# Helix, Loop and Groove: A Binder Against an MmcQ/YjbR Family Protein

The target is an MmcQ/YjbR family DNA-binding protein from Planctomycetota. Structures and binding effects alike are computed here, not measured, and experiments may show something different.

Target sequence: MSPSAYRKLALALPETIEHEHMGHPDFRVGGRIFATLRPDAGLGMVRLFPAQQAEFVTQAPKVFSPVPGGWGQRGATYILLKPARAASVKAALLTAWLNTAPAKLIKKFQSGQ

Starting binder sequence: SEEELTEEELEDDEMFELPAFYMGLMNKIEKMIKDPRISERNRRILRELLRKLKKAFKQAENPEQARKPFQKIYRRVIKVVKSEQ

In silico complex, binder last:
């Protein structure tokens, strides 16, 4: 998928705000970052718990990989966008959003937002 | 409306952002190494800086361990850019 398509999928999540630093978009909910985008590298990155990361990597190792070092050990996960399918990216972004969003917003989302 | 974040939350978010900055700087250095206008001396310096940046990226376990080497290497890359102008 394209970096633009990834950006659209991230911004489709409730109350997600895009922030930019030096041309690197990040995506925030409740003031906290749950995902980033490197358009020039064709890479997304999502904030997962380690068990969630392991599941995504196992199911699609050509798409999902741990960030090197301590970042990956804490669950930070690269998404290689070129081979990525929209369904897989949506699932990863939603998972990261659910890990990060305020409890009130999650309850609203789960009740039919 | 901004939510109030604890110091731990702010630090944790900073730690999450740093991989994007590292990848950006690595990509910039890689492009400079391939640029035929870069002197061979500066190309060797950039290759060494890229190795150091990759090592620091892999070894960092907290924001200080990530931020300090990044800032040092970034300043050295800027110095190379200026010396080529």
């Amino acid at each position: 998928m394209s970096p633009s398509a990834y950006r659209k999928l991230a911004l489709a999540l409730p109350e997600t705000i895009e922030h930019e630093h030096m041309g690197h978009p990040d995506f925030r909910v409740g003031g906290r970052i749950f995902a980033t985008l490197r358009p020039d590298a064709g890479l997304g990155m999502v904030r997962l718990f380690p068990a969630q990361q392991a599941e995504f990597v196992t199911q699609a190792p050509k798409v999902f990989s741990p960030v090197p070092g301590g970042w990956g050990q804490r669950g930070a996960t690269y998404i290689l966008l070129k081979p990525a399918r929209a369904a897989s990216v949506k699932a990863a972004l939603l998972t990261a959003w659910l890990n990060t969003a305020p409890a009130k917003l999650i309850k609203k989302f789960q009740s039919g937002q | 409306s901004e939510e109030e974040l604890t110091e731990e939350e702010l630090e944790d978010d900073e730690m999450f952002e740093l991989p994007a900055f590292y990848m950006g700087l690595m990509n910039k250095i890689e492009k400079m190494i391939k640029d035929p206008r870069i002197s061979e001396r500066n190309r060797r310096i950039l290759r060494e800086l890229l190795r150091k940046l990759k090592k620091a990226f892999k070894q960092a376990e907290n924001p200080e361990q990530a931020r300090k080497p990044f800032q040092k290497i970034y300043r050295r890359v800027i110095k190379v850019v200026k010396s080529e102008q």

## Helix 1 and its neighbors

The first variant carries two mutations: alanine 20 to lysine, in the binder's helix 1, and alanine 60 to phenylalanine, in a loop. Predicted binding is weakened relative to the incumbent, here the starting design. In the incumbent, Ala20 only grazes the target's His24, Thr36 and Arg38, while Ala60 shares a backbone hydrogen bond with the target's Gly70 and lies against its Trp71. With both changes, the model no longer settles on a definite placement. Lysine brings positive charge near Arg38, which may hurt, but the pair cannot be separated. The starting design remains the incumbent.

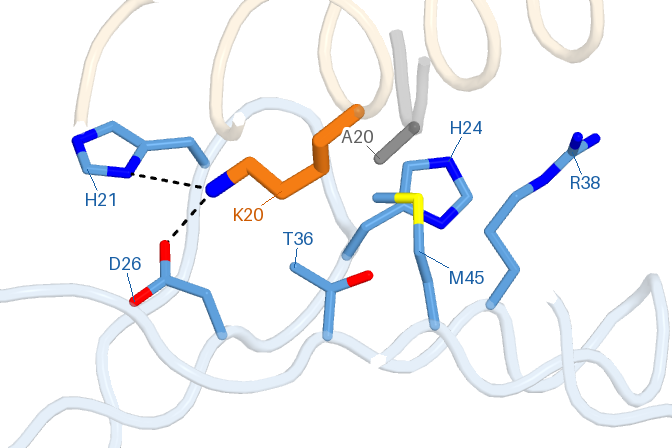
Alanine 20 to lysine, with the old side chain in gray, the new one in orange and the target's His21, His24, Asp26, Thr36, Arg38 and Met45 in blue. Each close-up shows one of several predicted models, with close polar atoms joined by dashes; a bond that most other predictions lack is treated as absent in the text.

The next variant has phenylalanine 16 to leucine, also in helix 1. Variant versus incumbent: the two are predicted to bind about the same. Phe16 lies across the target's Ile33, Phe34, Ala35, Thr36, Met45, Val46, Arg47 and Ala76. Leu16 keeps Ile33, Phe34, Met45 and Arg47. Probably the smaller nonpolar side chain preserves enough of this contact. The incumbent is unchanged.

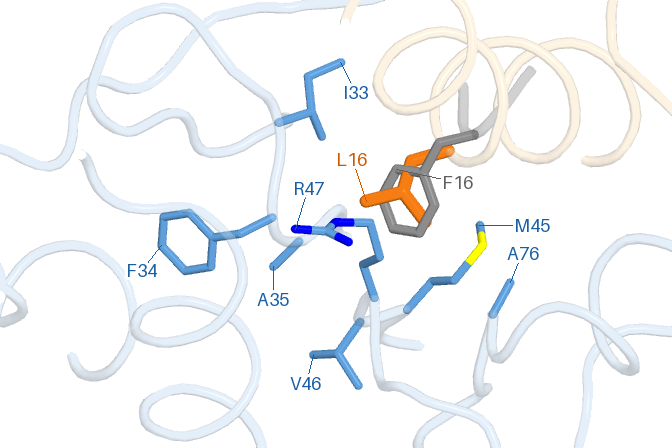
Phenylalanine 16 to leucine, beside the target's Ile33, Phe34, Ala35, Met45, Val46, Arg47 and Ala76.

Another variant joins aspartate 13 to serine, in helix 1, with phenylalanine 57 to threonine, in helix 2. The model expects this pair to weaken the interface. Asp13 forms salt bridges with the target's Arg32 and Arg47, and Phe57 packs against its Val67, Pro68 and Trp71. In the variant neither residue has a reliable placement. Serine has no charge to offer the arginines, and threonine is smaller than phenylalanine and not aromatic; either loss could matter, and the test does not say which does. Both mutations are dropped.

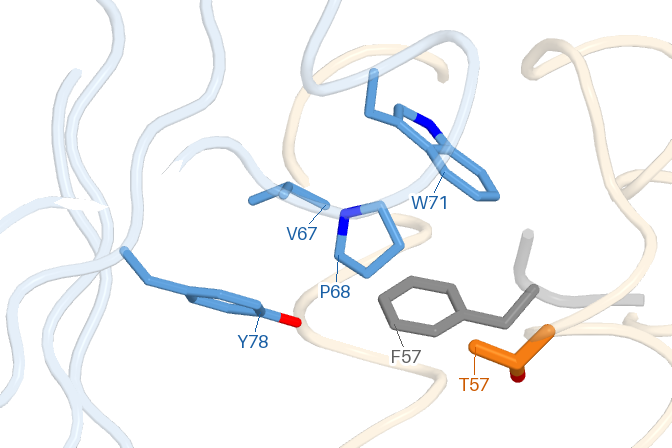
Phenylalanine 57 to threonine, beside the target's Val67, Pro68, Trp71 and Tyr78.

Glutamate 17 to lysine, in helix 1, reverses a charge. Predicted binding is weakened relative to the incumbent. Glu17 rests on the target's Asp26 and Ile33, with its negative charge uncomfortably close to that of Asp26. Lysine might be expected to relieve the repulsion, yet the model finds no dependable pose for it. The contacts do not explain why, and the case warns against judging a mutation by one neighboring charge. Glu17 stays.

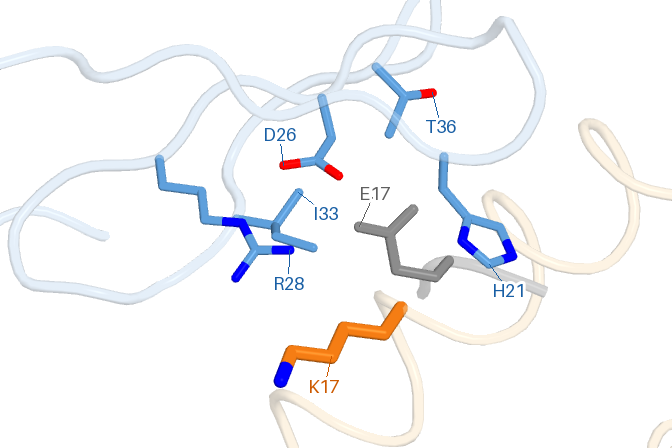
Glutamate 17 to lysine, beside the target's His21, Asp26, Arg28, Ile33 and Thr36.

The following variant returns to position 16, with phenylalanine to aspartate. Variant versus incumbent: the variant is predicted to bind more weakly. Phe16 has the same broad, mostly nonpolar surroundings as before, from the target's Ile33 to its Ala76, whereas Asp16 gains no trustworthy placement. A short, charged side chain is likely a poor substitute among Ile33, Phe34 and Met45, even with Arg47 nearby. The starting design is still the incumbent.

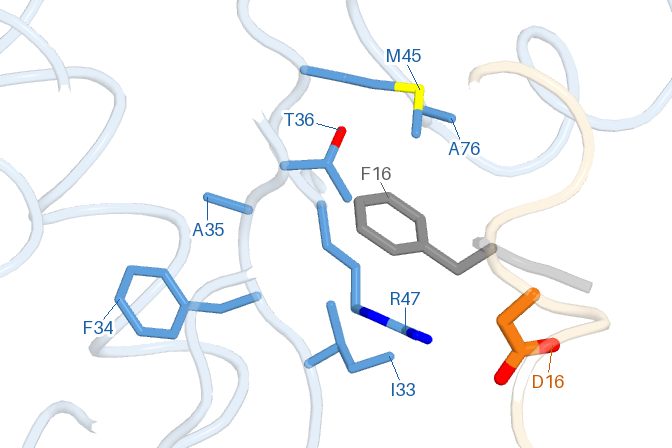
Phenylalanine 16 to aspartate, laid onto the earlier design's pose, beside the target's Ile33, Phe34, Ala35, Thr36, Met45, Arg47 and Ala76.

## The residue 60 loop and the helix 1 face

Alanine 60 to glutamate is tested alone. The model predicts that it greatly strengthens the interface with the target. At position 60 itself little changes: alanine and glutamate both share the backbone hydrogen bond with the target's Gly70 and both lie against its Trp71. Nearby, the binder's Pro63 gains contact with the target's Gly70, Trp71 and Arg74, while Met15 loses Trp71. The new contacts at Pro63 may contribute, but they hardly account for so large an effect. Glu60 is carried forward in the new incumbent.

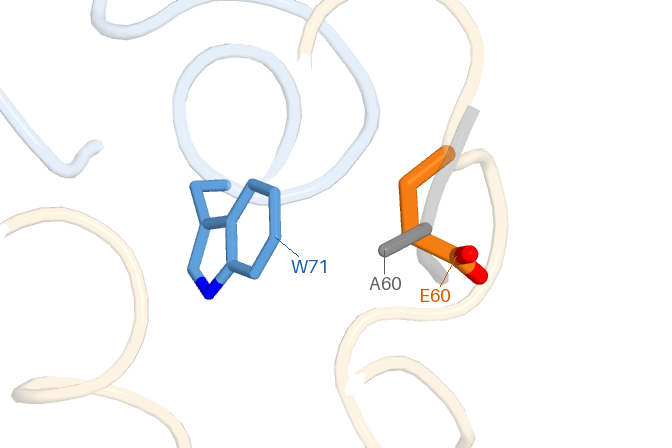
Alanine 60 to glutamate, beside the target's Trp71.

On that background comes phenylalanine 16 to methionine. Predicted binding is much weaker than the incumbent's. Phe16 covers the target's Ile33, Phe34, Ala35, Met45, Val46, Arg47 and Ala76; Met16 keeps only Arg47. The binder's Leu5 and Glu9 also lose Arg32, including a salt bridge from Glu9. Two gains, Leu25 against the target's Met22 and a hydrogen bond from the backbone of Phe57 to Trp71, do not compensate. The likeliest reason is the lost nonpolar contact, which leucine largely kept in the starting design. Phe16 remains.

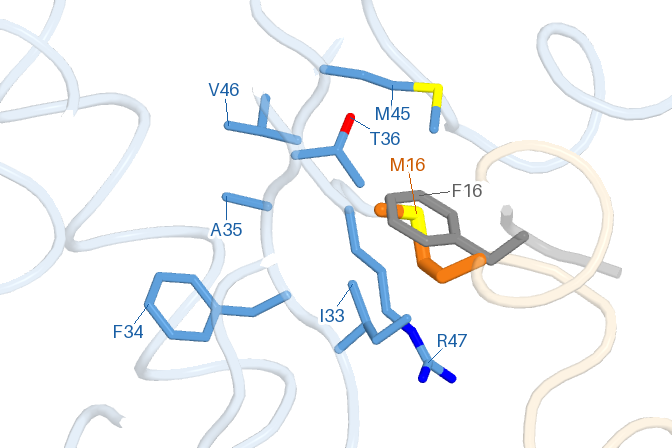
Phenylalanine 16 to methionine, beside the target's Ile33, Phe34, Ala35, Thr36, Met45, Val46 and Arg47.

The next variant combines alanine 20 to leucine with glutamate 60 to aspartate. Variant versus incumbent: the variant is predicted to bind more weakly. Ala20 merely brushes the target's His24 and Arg38, whereas Leu20 packs against His24, Thr36, Leu37, Arg38, Leu43, Met45 and Tyr78, and its backbone hydrogen-bonds to Arg38. Asp60 keeps the backbone bond with Gly70 but loses Trp71. Elsewhere, Phe16 loses Phe34, Phe21 loses His21 and Phe57 loses Val67. Perhaps the larger leucine displaces its neighbors, though Asp60 may share the blame. More contact at one position is not automatically better binding. Neither mutation is kept.

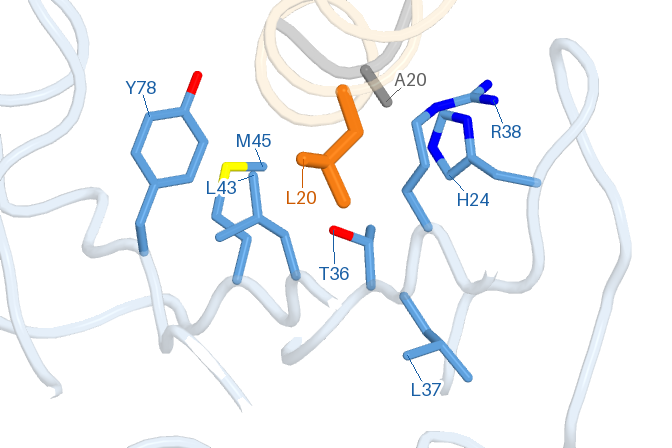
Alanine 20 to leucine, beside the target's His24, Thr36, Leu37, Arg38, Leu43, Met45 and Tyr78.

Next door, proline 19 to phenylalanine is tested. The model expects it to strengthen the interface. Pro19 packs against the target's Met45, Val67 and Trp71; Phe19 keeps all three and adds Thr36 and Tyr78. The binder's Asp12 exchanges its salt bridge with the target's Arg32 for one with Arg74, Met15 gains Trp71 and Met23 gains His24, while Glu9 loses Arg32. A larger aromatic side chain probably covers more of this largely nonpolar patch. Phe19 joins Glu60 in the new incumbent.

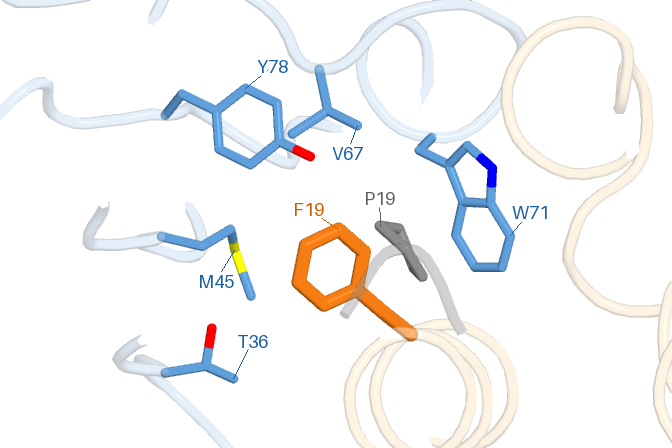
Proline 19 to phenylalanine, beside the target's Thr36, Met45, Val67, Trp71 and Tyr78.

## The polar rim

Lysine 58 to serine lies in helix 2. Predicted binding is essentially unchanged relative to the incumbent. Both side chains only skim the target's Pro68 and Gly69. With so little contact at stake, losing lysine's length and charge probably costs little. Lys58 is retained.

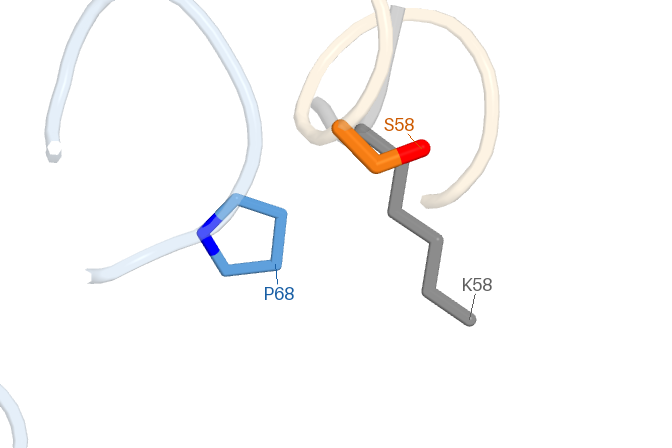
Lysine 58 to serine, beside the target's Pro68.

Glutamate 3 to glutamine lies in the loop before helix 1. Variant versus incumbent: they are predicted to bind about equally. Either side chain hydrogen-bonds to the backbone of the target's Ala103, and glutamine also rests on Pro102. The bond evidently does not need a full negative charge, which may be why the change is neutral. Glu3 stays.

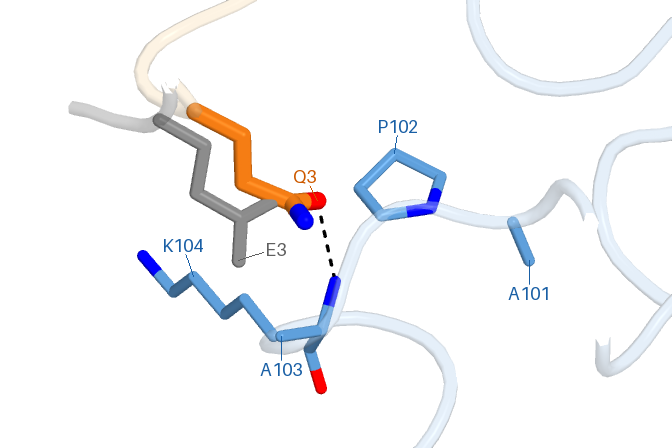
Glutamate 3 to glutamine, beside the target's Ala101, Pro102, Ala103 and Lys104.

Two mutations near the start of helix 1 come together: glutamate 8 to aspartate and glutamate 11 to glutamine. The model predicts an interface about as strong as before. Both glutamates touch the target's Arg74 only lightly. Asp8, one carbon shorter, has no lasting contact, and Gln11 touches Arg74 as lightly as before. Weak contacts probably leave little to lose, although a pair can conceal small opposing effects. The incumbent stands.

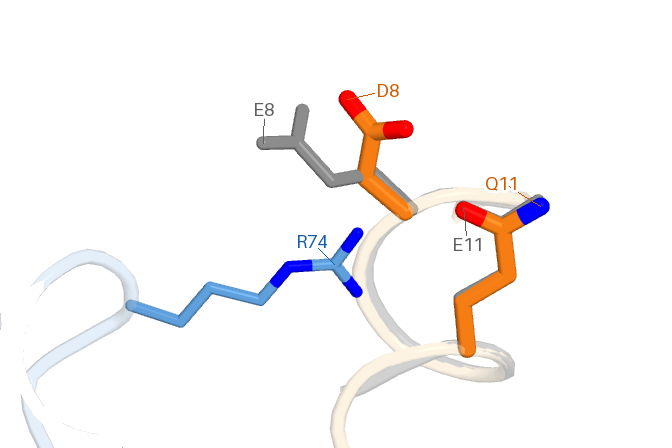
Glutamate 8 to aspartate and glutamate 11 to glutamine, beside the target's Arg74.

Glutamate 9 to glutamine removes another charge from helix 1. Predicted binding is about the same as the incumbent's. Here Glu9 has only marginal contact with the target's Arg32 and Arg47, and so does Gln9. Since Phe19 entered the design, Glu9 no longer forms a salt bridge with Arg32, so neutralizing it likely sacrifices little. Glu9 is kept.

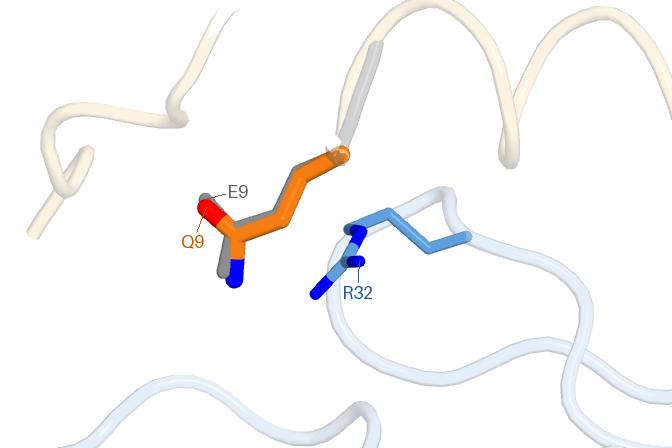
Glutamate 9 to glutamine, beside the target's Arg32.

## Center and edges of helix 1

Phenylalanine 16 to tryptophan enlarges an aromatic side chain. Variant versus incumbent: the variant is predicted to bind more weakly. Phe16 now contacts the target's Ile33, Met45, Arg47 and Ala76. Trp16 keeps the last three but loses Ile33, and the binder's Asp12 loses its salt bridge with Arg74. Tryptophan's extra bulk may fit less well here. Phe16 remains.

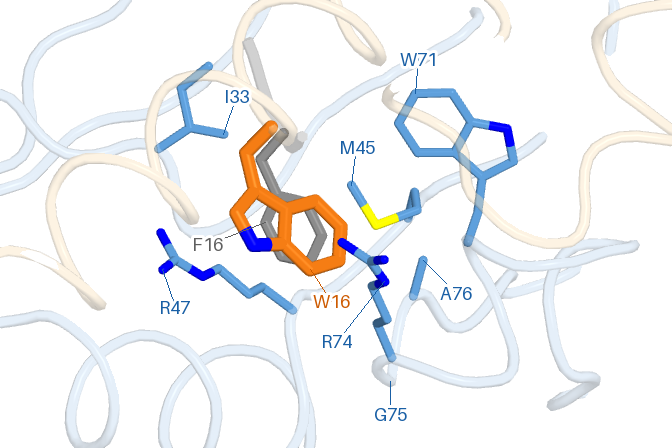
Phenylalanine 16 to tryptophan, beside the target's Ile33, Met45, Arg47, Trp71, Arg74, Gly75 and Ala76.

Leucine 25 to serine lies farther along the helix. The model expects it to weaken the interface. Leu25 packs against the target's Met22, which Ser25 hardly reaches. The binder's Glu17 also loses Ile33, and Glu64 loses a salt bridge with Arg74. A small polar side chain is probably a poor partner for methionine. Leu25 is retained.

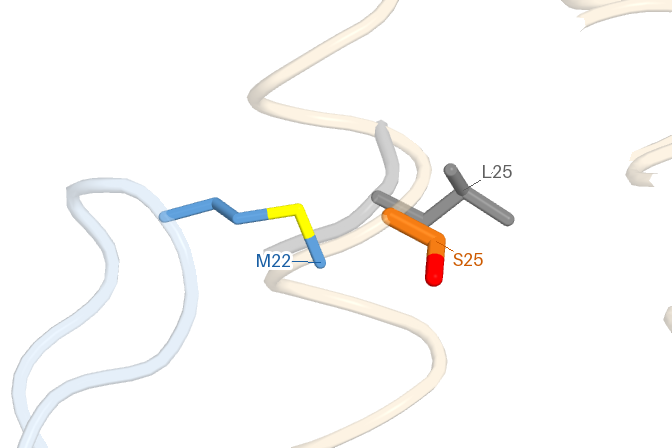
Leucine 25 to serine, beside the target's Met22.

Another helix 1 pair joins phenylalanine 16 to glutamine with glutamate 30 to aspartate. Predicted binding is about equal to the incumbent's. Gln16 keeps the target's Ile33 and Arg47 but loses Met45 and Ala76. Asp30 gives up Glu30's salt bridge with Arg38 and sits near the like charge of Asp40. Meanwhile, the binder's Glu11 gains a salt bridge with Arg74, and Met15 gains Gly70 and a hydrogen bond from its backbone to Trp71. These gains may offset the losses, so the result does not show that either mutation is harmless alone. The incumbent keeps Phe16 and Glu30.

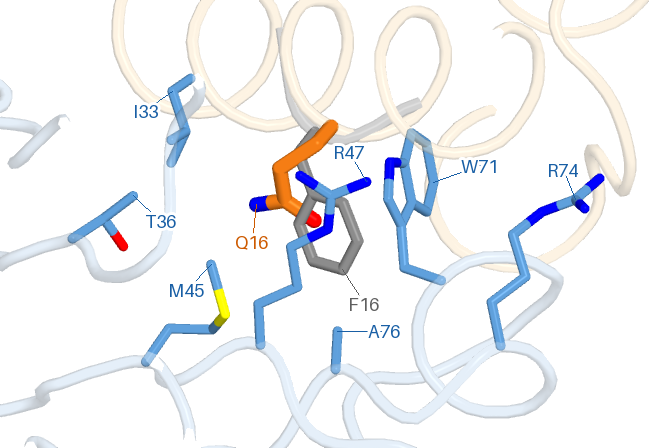
Phenylalanine 16 to glutamine, beside the target's Ile33, Thr36, Met45, Arg47, Trp71, Arg74 and Ala76.

The next variant pairs phenylalanine 16 to glutamate with phenylalanine 57 to asparagine, in helix 2. Variant versus incumbent: the variant is predicted to bind far more weakly. Phe16 contacts the target's Ile33, Met45, Arg47 and Ala76; Phe57 packs against Val67 and Trp71 and hydrogen-bonds to Trp71 through its backbone. Neither replacement has a credible pose. Two aromatic side chains give way to polar ones, a plausible cause, but their shares cannot be divided. Both phenylalanines stay.

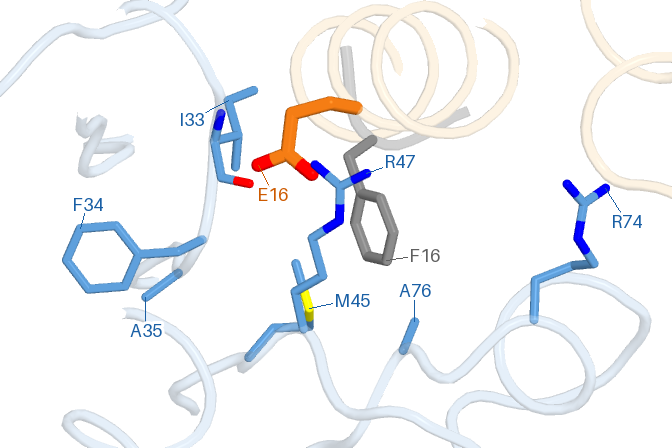
Phenylalanine 16 to glutamate, laid onto the earlier design's pose, beside the target's Ile33, Phe34, Ala35, Met45, Arg47, Arg74 and Ala76.

The pair alanine 20 to threonine and glutamate 60 to alanine revisits two positions. The model predicts a stronger interface with the target. Ala20 only skirts the target's His21, His24, Asp26, Ile33 and Thr36, while Thr20 hydrogen-bonds to His21 and packs against Asp26. Ala60 preserves the backbone bond with Gly70 and regains contact with Trp71. The binder's Glu11 gains a salt bridge with Arg74, though Phe16 loses Ile33 and Leu18 loses Trp71. Threonine's small polar side chain plausibly helps, but the credit belongs to the pair. Both mutations enter the new incumbent.

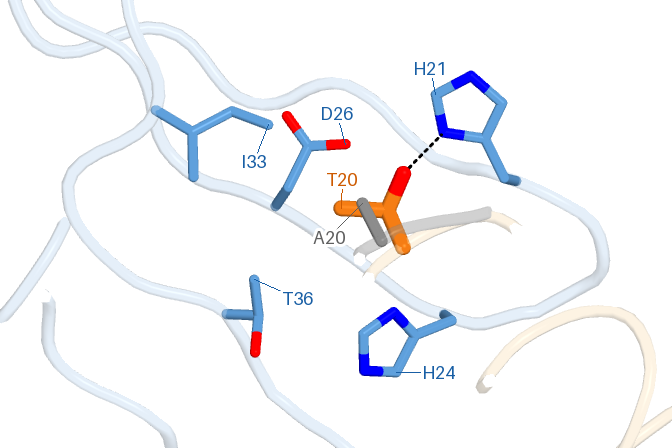
Alanine 20 to threonine, beside the target's His21, His24, Asp26, Ile33 and Thr36.

## The assembled interface

This last incumbent is the overall best, predicted to bind far better than the starting design. It differs from the start by Phe19 and Thr20; position 60 is alanine again.

Final binder sequence: SEEELTEEELEDDEMFELFTFYMGLMNKIEKMIKDPRISERNRRILRELLRKLKKAFKQAENPEQARKPFQKIYRRVIKVVKSEQ

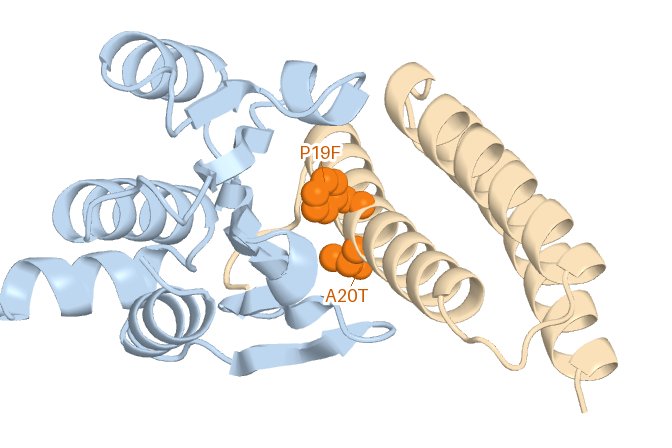
The whole final complex, with the target in pale blue, the binder in pale orange and the side chains that differ from the start, Phe19 and Thr20, as orange spheres.

## What this target wants from a binder

The predictions favor a helix 1 with a nonpolar center and charged or polar edges. At position 19, phenylalanine is preferred to proline, spanning the target's Thr36, Met45, Val67, Trp71 and Tyr78. Position 16 is best left as phenylalanine: leucine is neutral in the starting design, methionine and tryptophan are worse, and aspartate is worse by itself. Glutamate fares badly there and glutamine is neutral, but each was tested only in a pair.

At position 20, the favorable pair contains threonine, while lysine and leucine appear in unfavorable ones. Leucine 25 is preferred to serine against Met22. Glutamate 17 is preferred to lysine, and in the final model it forms a salt bridge with the target's Arg28. Aspartate 13, facing Arg32 and Arg47, and phenylalanine 57, facing Val67, Pro68 and Trp71, also look worth keeping, though only paired changes test them.

At position 60, the lasting feature is the backbone hydrogen bond with Gly70. Glutamate helps greatly in the starting design, yet alanine returns in the favorable pair with Thr20, so the best side chain seems to depend on context. Positions 3, 9 and 58 tolerate the changes tried, as does the pair at 8 and 11. The predictions advise against placing an acid at position 16, and against counting added contacts as proof of better binding.